The surface that the binder covers on the small ribosomal subunit protein bS6c, from Florideophyceae, is formed by one face of a helix and a neighbouring strand. The binder is a nanobody of 119 residues, and both chains are numbered sequentially, without an antibody numbering scheme. All structures and binding outcomes described here come from a structure prediction model, and none has been measured in an assay.

The target sequence is: MFLNTYEIVYILRPNTTEKVNLEIVSEYKNLIKKNGGYDICVQHRGRRHLSYNIKQYYDAIYVQMTFKGNGQMIGMIEKSMKFNEYIIRYLTTRQDKVIEPTITV

The starting nanobody is: EVQLVESGGGVVQPGGSLRLSCAASGSNGITLDRAWYRQAPGKQRELVALISIKGSTDSADSVKGRFTISRVNAKDTVYLQMNSLRPEDTALYYCYMDIVRGGRDYDYWGQGTLVTVSS

In silico complex, binder last:
């Protein structure tokens, strides 16, 4: 199966605990692992002020996640995130990762 | 420095049982998941069983009902109970742990323990 590099940035309700946040992040990492995804990198960006209100929230907890996966995994993740009450918004981008060193030719 | 030490591998007959253990030391953050992976010759490494930060467990379809992961937090140790072993379970078994530290996730792997199922 062909794998690509994906990035998902998702934002969580600001009134959640660190434990709940980590449980949510773990859930999506586990979905990727169970489906053969790998190279999962997560950055817990912390609480940030929103430039405009989203679902009546003025700030949110940002998580940035990258991994090697496929479109089927993205579909499952986005479906789960759509129905997760703790997730305010998510955005997925596909990124073509350069595997070779950045040595100039 | 985080270290993972596997033990319990060996040679066993089909239908037999083994219990793998993985002791962690030097943990310097919040542990998310513990897991067992395996790699047979000529195959890609695959997830065998996982125990989450919440304590929920899951396992690969190929081992469901036969393998059980468990955790003893006081010893910082996870176990893989392997029952009804089959020749296709022969592989190098690795334990895995991820930790959140300083706003990032870090993956740690053991060196592996060999399980051979043959007569």

The target's helix presents the hydrophobic Leu22, the polar Glu23, Ser26 and Asn30, and a positively charged cluster of Lys29, Lys33 and Lys34. The strand contributes Val42, Gln43 and His44. The nanobody's CDR1 and CDR2 lie along the helix, while CDR3 spans helix and strand. Each variant is made from, and compared with, the working design, meaning the best so far, which is initially the starting nanobody.

The first variant combines D33Y, D58S and V100S. Asp33 in CDR1 hydrogen-bonds to the target's Ser26 and forms a salt bridge with Lys33, Asp58 in CDR2 pairs with Lys34, and Val100 in CDR3 rests against Leu22 and His44. Predicted affinity is much lower, and the model cannot place the nanobody reliably. Acidic and hydrophobic contacts are given up together, so the loss cannot be assigned to any one mutation.

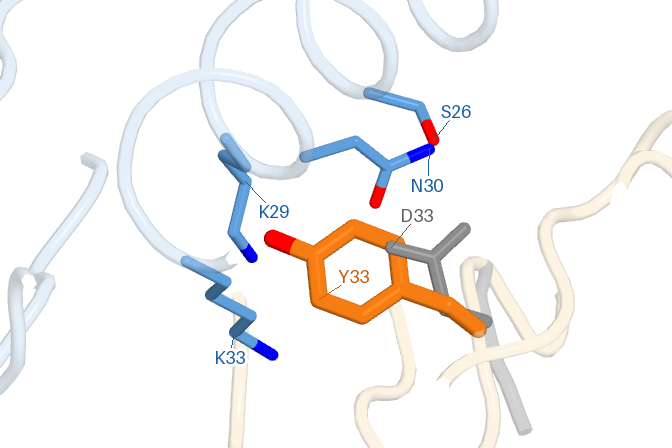
D33Y near the target's Ser26, Lys29, Asn30 and Lys33, with the old side chain in gray, the new one in orange and target residues in blue. Each close-up shows one of several predicted models, with close polar atoms joined by dashes; the text follows the consensus of the predictions, so the two can differ.

S52G and D98V come next. Ser52 in CDR2 only grazes the target's Ser26 and Asn30, whereas Asp98 in CDR3 forms salt bridges with Lys29 and Lys33. This variant is a far poorer predicted binder, without a dependable binding geometry. Leaving those lysines beside an uncharged valine is the likelier cause, although glycine may also loosen CDR2.

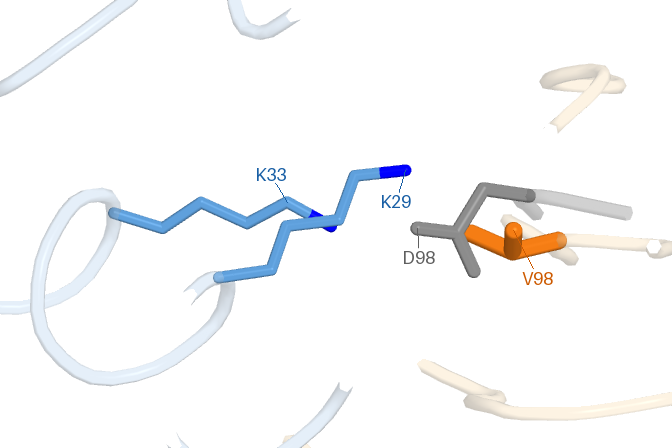
D98V with the target's Lys29 and Lys33.

Another variant pairs I30Y with K54H. Ile30 in CDR1 makes a hydrophobic contact with the target's Leu22, and Lys54 in CDR2 lies against Glu23. Predicted affinity falls steeply, and the arrangement of the complex becomes uncertain. Tyrosine may be too bulky, or the shorter, mostly neutral histidine may suit the glutamate less well.

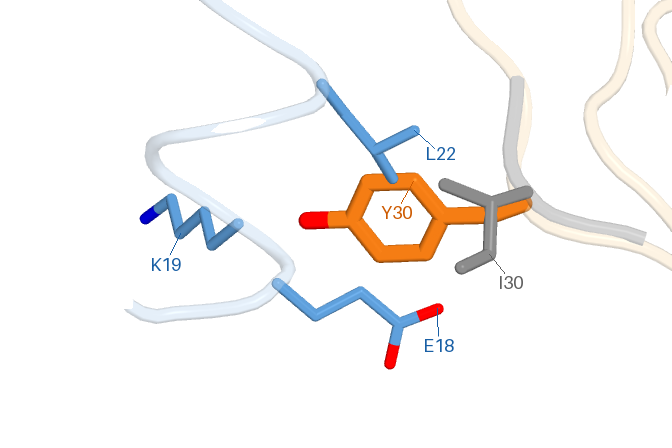
I30Y with the target's Glu18, Lys19 and Leu22.

G103P changes a CDR3 glycine whose backbone hydrogen-bonds to the backbone of the target's His44. Predicted affinity is higher, and this variant becomes the working design. Proline keeps that bond, while the binder's Asp105 loses a backbone hydrogen bond to Val42. The contacts therefore do not explain the gain, which may come from proline restraining a flexible loop.

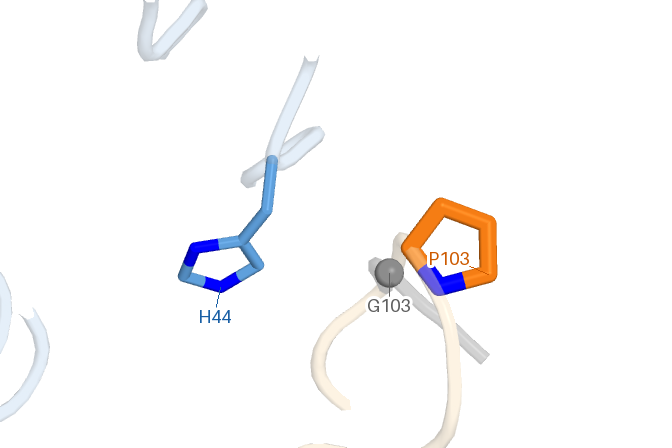
G103P with the target's His44.

D105L acts further along CDR3, where Asp105 forms a salt bridge with the target's Lys29, touches Val42 and hydrogen-bonds to His44. The result is a much poorer predicted binder that the model cannot dock with confidence. Leucine is similar in shape to aspartate but can form neither side-chain bond, which suggests that this position depends on polar links to the helix and strand.

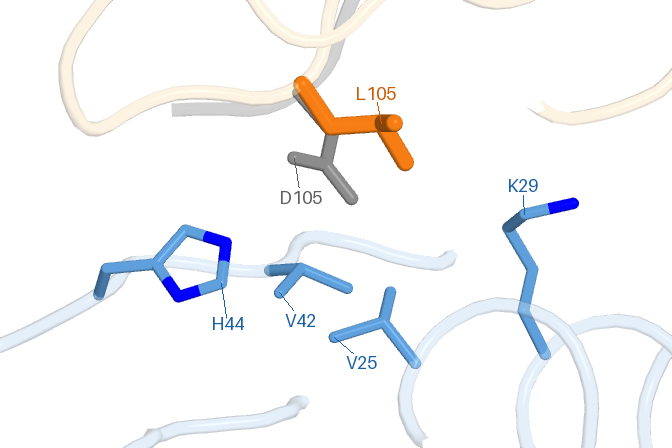
D105L with the target's Val25, Lys29, Val42 and His44.

D33N is combined with P103G, a return to glycine. Asp33 engages the target's Ser26 and Lys33, and Pro103 holds the backbone bond to His44. Predicted affinity is far lower. Asn33 hydrogen-bonds to Ser26 and Asn30 but has no salt bridge, and Gly103 retains the backbone bond. Undoing the proline probably accounts for some of the decline, and the asparagine may add to it.

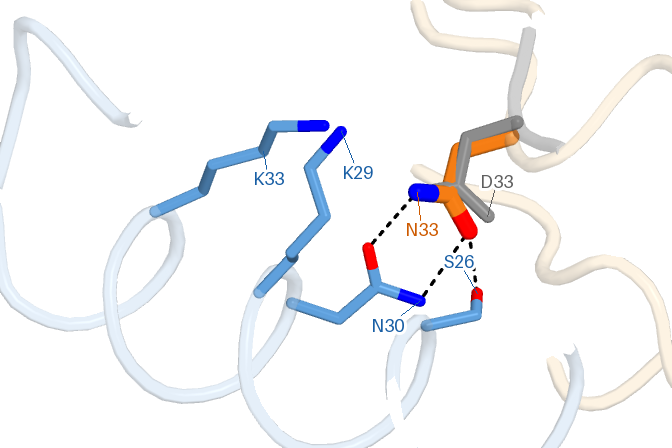
D33N with the target's Ser26, Lys29, Asn30 and Lys33.

L32I and I53L exchange isomeric side chains. Leu32 in CDR1 touches the target's Leu22, and Ile53 in CDR2 touches Glu23. The variant is a poorer predicted binder. Both replacements keep the same partners, so the contacts offer no explanation, though altered branching could affect how closely the loops fit.

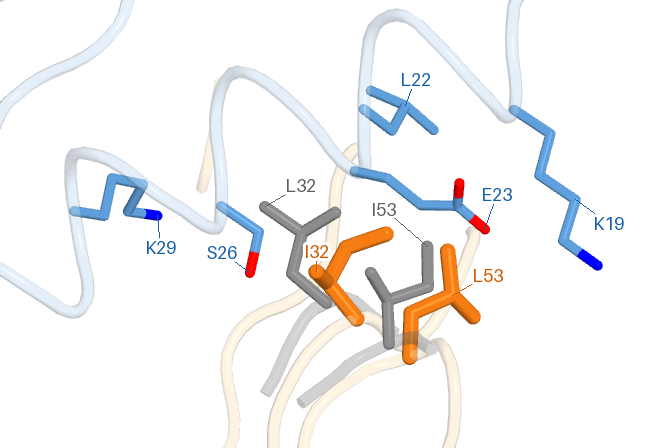
L32I and I53L with the target's Lys19, Leu22, Glu23, Ser26 and Lys29.

L50E introduces a charge in CDR2 where Leu50 sits against the target's Asn30. Predicted affinity drops sharply, and no trustworthy complex emerges. Although Lys33 and Lys34 are nearby, a carboxylate here may be shielded from water without reaching either, and the leucine's nonpolar contact is sacrificed.

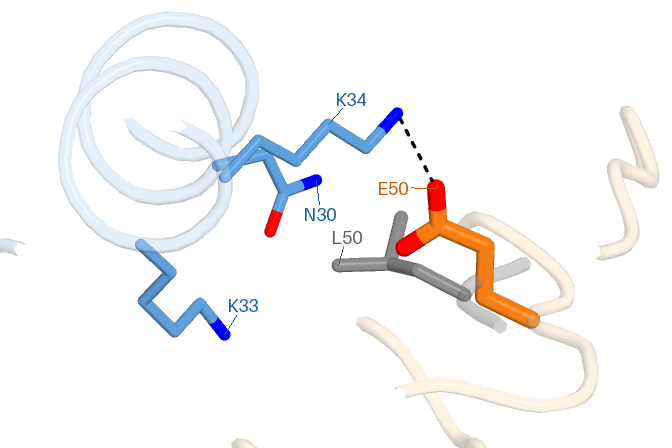
L50E with the target's Asn30, Lys33 and Lys34.

P103E replaces the proline that bonds through its backbone to the target's His44. Predicted affinity is essentially unchanged, and the working design stays as it is. Glutamate preserves the same bond. The ring of proline is thus apparently dispensable, and its earlier benefit may reflect the removal of glycine, the most flexible residue.

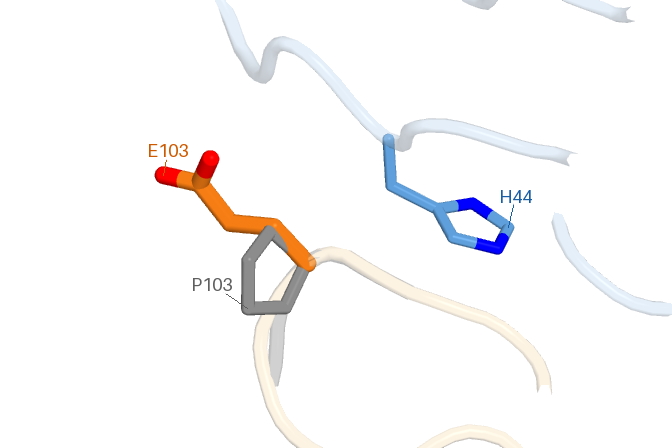
P103E with the target's His44.

The following variant joins P103E to D58W. Pro103 again starts with its backbone bond to the target's His44, while Asp58 touches Lys34 and forms a salt bridge with it. This is a better predicted binder, and both mutations enter the working design. Glu103 keeps the backbone bond, and Trp58 lies against Lys34 without the salt bridge. Since P103E alone made little difference, tryptophan probably supplies the gain, perhaps by covering the lysine's hydrocarbon chain.

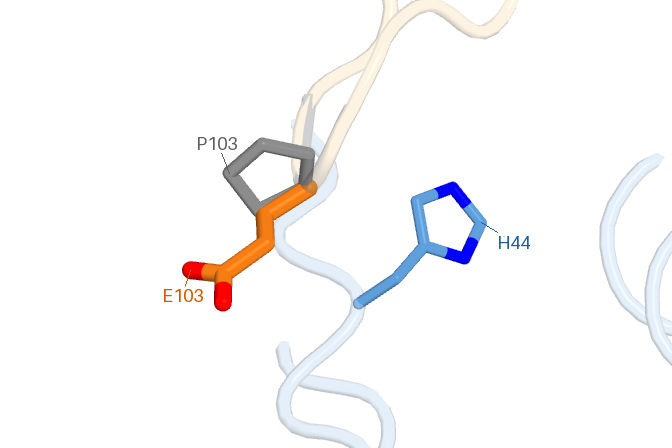
P103E, here as part of the double mutation, with the target's His44.

Y96H and D105Y both alter CDR3. Tyr96 lies along the target's Lys33 and hydrogen-bonds to it, and Asp105 contacts Lys29, Val42 and His44. Predicted affinity is lower. His96 scarcely reaches Lys33, while Tyr105 meets Val25, Val42 and His44 and keeps a hydrogen bond to His44, but has no salt bridge to Lys29. The binder's Asp33 also trades its salt bridge with Lys33 for a hydrogen bond to Asn30. The added aromatic surface seems insufficient to offset the weaker engagement of the lysines.

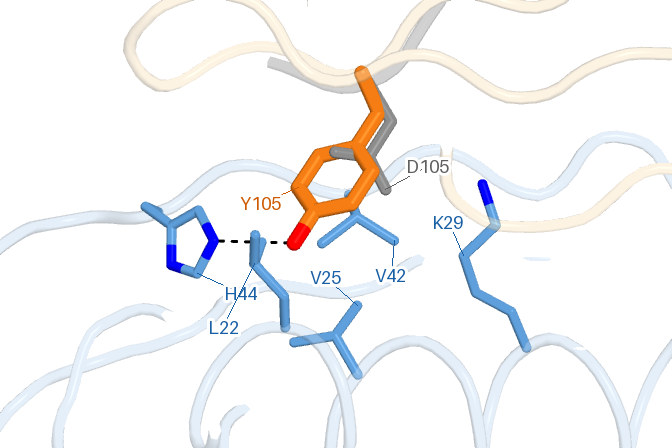
D105Y with the target's Leu22, Val25, Lys29, Val42 and His44.

D33S, W58D and R104Y are then made together. Asp33 bonds to the target's Ser26 and Lys33, Trp58 rests on Lys34, and Arg104 in CDR3 only brushes Val42, Gln43 and His44. Predicted affinity rises, and all three mutations are carried forward. Ser33 hydrogen-bonds to Ser26 and Asn30, and Asp58 restores the salt bridge with Lys34. Tyr104 lies against Gln43 and hydrogen-bonds to it, and Glu103 gains a bond to Gln43 as well. A closer fit to the strand is a plausible reason, though no mutation is isolated. The binder's position 33 evidently can do without a charge in this setting.

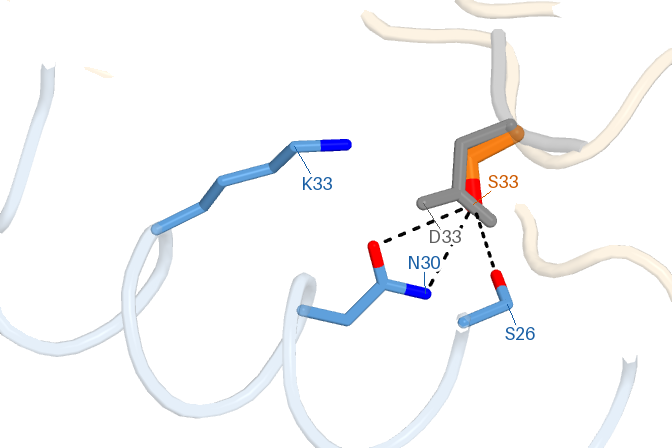
D33S with the target's Ser26, Asn30 and Lys33.

S52D and D58S move an acidic group within CDR2. Ser52 has only marginal contact with the target's Asn30, and Asp58 pairs with Lys34. The variant is a comparable predicted binder and is not retained. Asp52 remains peripheral, and Ser58 hardly meets Lys34. Elsewhere in the binder, Ser33 switches from Ser26 and Asn30 to Lys33, Ile53 reaches Leu22, and Glu103 loses its bond to Gln43. These gains and losses may roughly cancel.

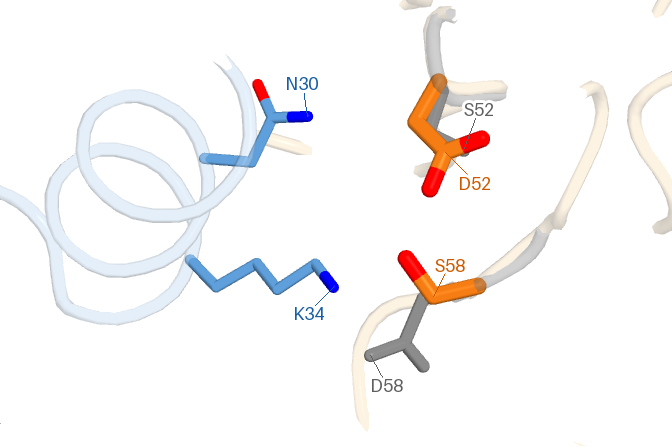
S52D and D58S with the target's Asn30 and Lys34.

Y104W enlarges the aromatic residue that touches and hydrogen-bonds to the target's Gln43. Predicted affinity holds about level, so tyrosine stays. Trp104 lacks the hydrogen bond but spreads across Cys41, Val42 and Gln43, suggesting that broader coverage of the strand can substitute for the polar contact.

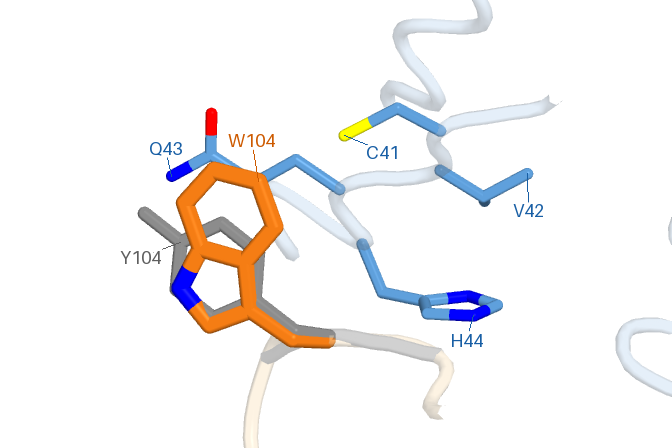
Y104W with the target's Cys41, Val42, Gln43 and His44.

L50F and K54R enlarge the CDR2 residues that meet the target's Asn30 and Glu23, respectively. Together they give a far poorer predicted binder. Both keep their partners, and Arg54 and Ser52 add hydrogen bonds to Glu23. However, Ser33 loses its bonds to Ser26 and Asn30, Asp105 loses a backbone bond to Val42, and the binder's Lys64 approaches the like-charged Lys34 of the target. The extra bulk may shift the nanobody on the helix, though either mutation could be responsible.

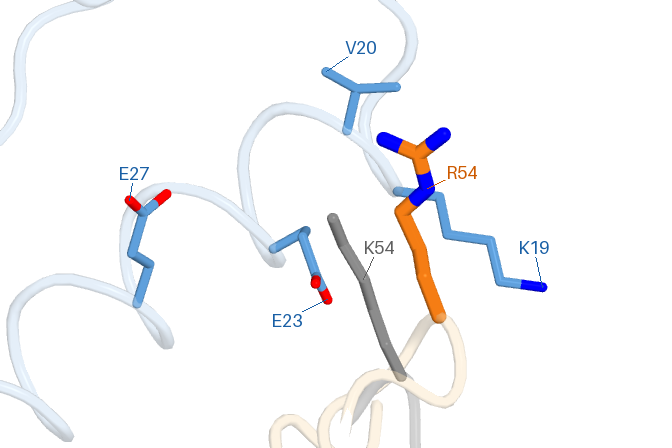
K54R with the target's Lys19, Val20, Glu23 and Glu27.

K54N accompanies E103P and Y104R, which reinstate earlier CDR3 residues. Lys54 touches the target's Glu23, Glu103 and Tyr104 hydrogen-bond to Gln43, and Glu103 also bonds to the backbone of His44. Predicted affinity is lower. Asn54 still meets Glu23 and Pro103 keeps the backbone bond, but the bonds to Gln43 disappear and Arg104 only skims the strand. In CDR1, Ser33 turns to Lys33, while Leu32 engages Leu22 and Ser26. The result is consistent with a benefit from covering Gln43, although the change at position 54 may contribute.

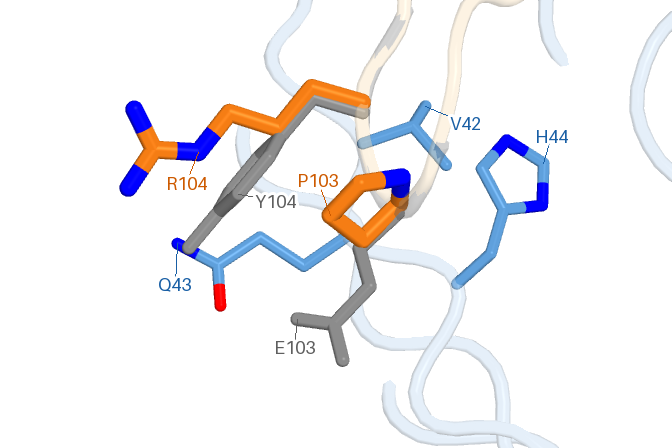
E103P and Y104R with the target's Val42, Gln43 and His44.

D58T replaces the aspartate that forms a salt bridge with the target's Lys34. There is no appreciable change in predicted affinity, and the working design is kept. Thr58 touches Lys34 without pairing charges, which implies that this salt bridge contributes little.

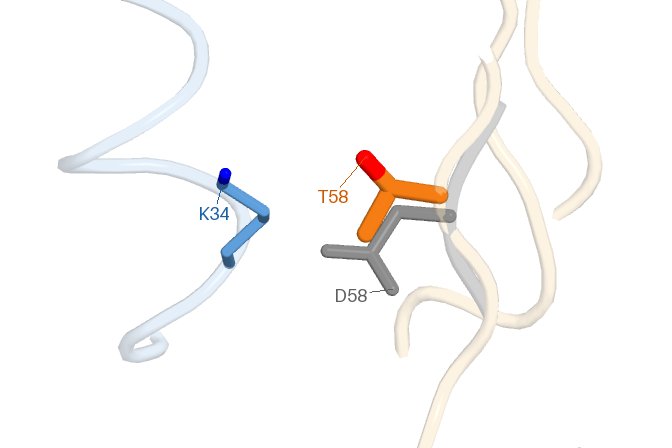
D58T with the target's Lys34.

The best design overall is the one produced by D33S, W58D and R104Y. It differs from the starting nanobody by D33S, G103E and R104Y, and is a far better predicted binder with a confidently modelled interface.

Its sequence is: EVQLVESGGGVVQPGGSLRLSCAASGSNGITLSRAWYRQAPGKQRELVALISIKGSTDSADSVKGRFTISRVNAKDTVYLQMNSLRPEDTALYYCYMDIVRGEYDYDYWGQGTLVTVSS

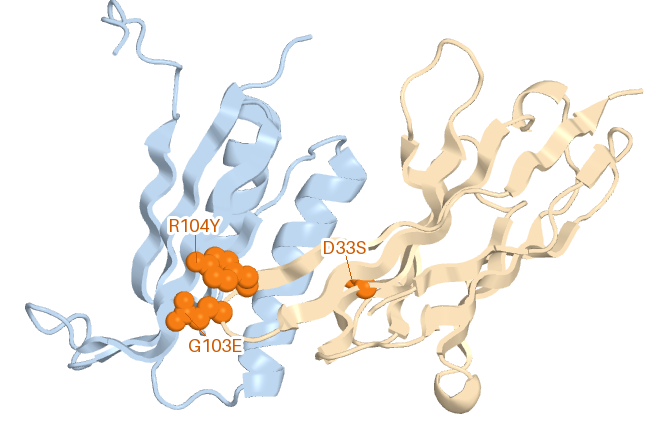
The final complex, with the target in pale blue, the binder in pale orange and side chains that differ from the start as orange spheres.

Against this target, the predictions favor a binder that holds the helix and strand together. Acidic Asp98 and Asp105, supported by Tyr96, meet the target's Lys29 and Lys33, and Asp105 also links to Val42 and His44. Along the strand, they favor proline or glutamate over glycine at position 103, with the backbone bond to His44 intact, and tyrosine or tryptophan at 104 to cover Gln43. On the helix, the best design places a small polar Ser33 by Ser26 and Asn30, aliphatic Ile30 and Val100 against Leu22, Leu50 against Asn30, Ile53 and Lys54 by Glu23, and the framework's Leu47 against Lys33 and Lys34. Position 58 is permissive, accepting aspartate, threonine or tryptophan beside Lys34.

The clearest changes to avoid, according to the predictions, are leucine at binder position 105 and glutamate at 50, each highly unfavorable alone. Removing the charge at 98 and adding bulk at 30, 33, 50 or 54 also appear risky, although that evidence comes only from combined mutations.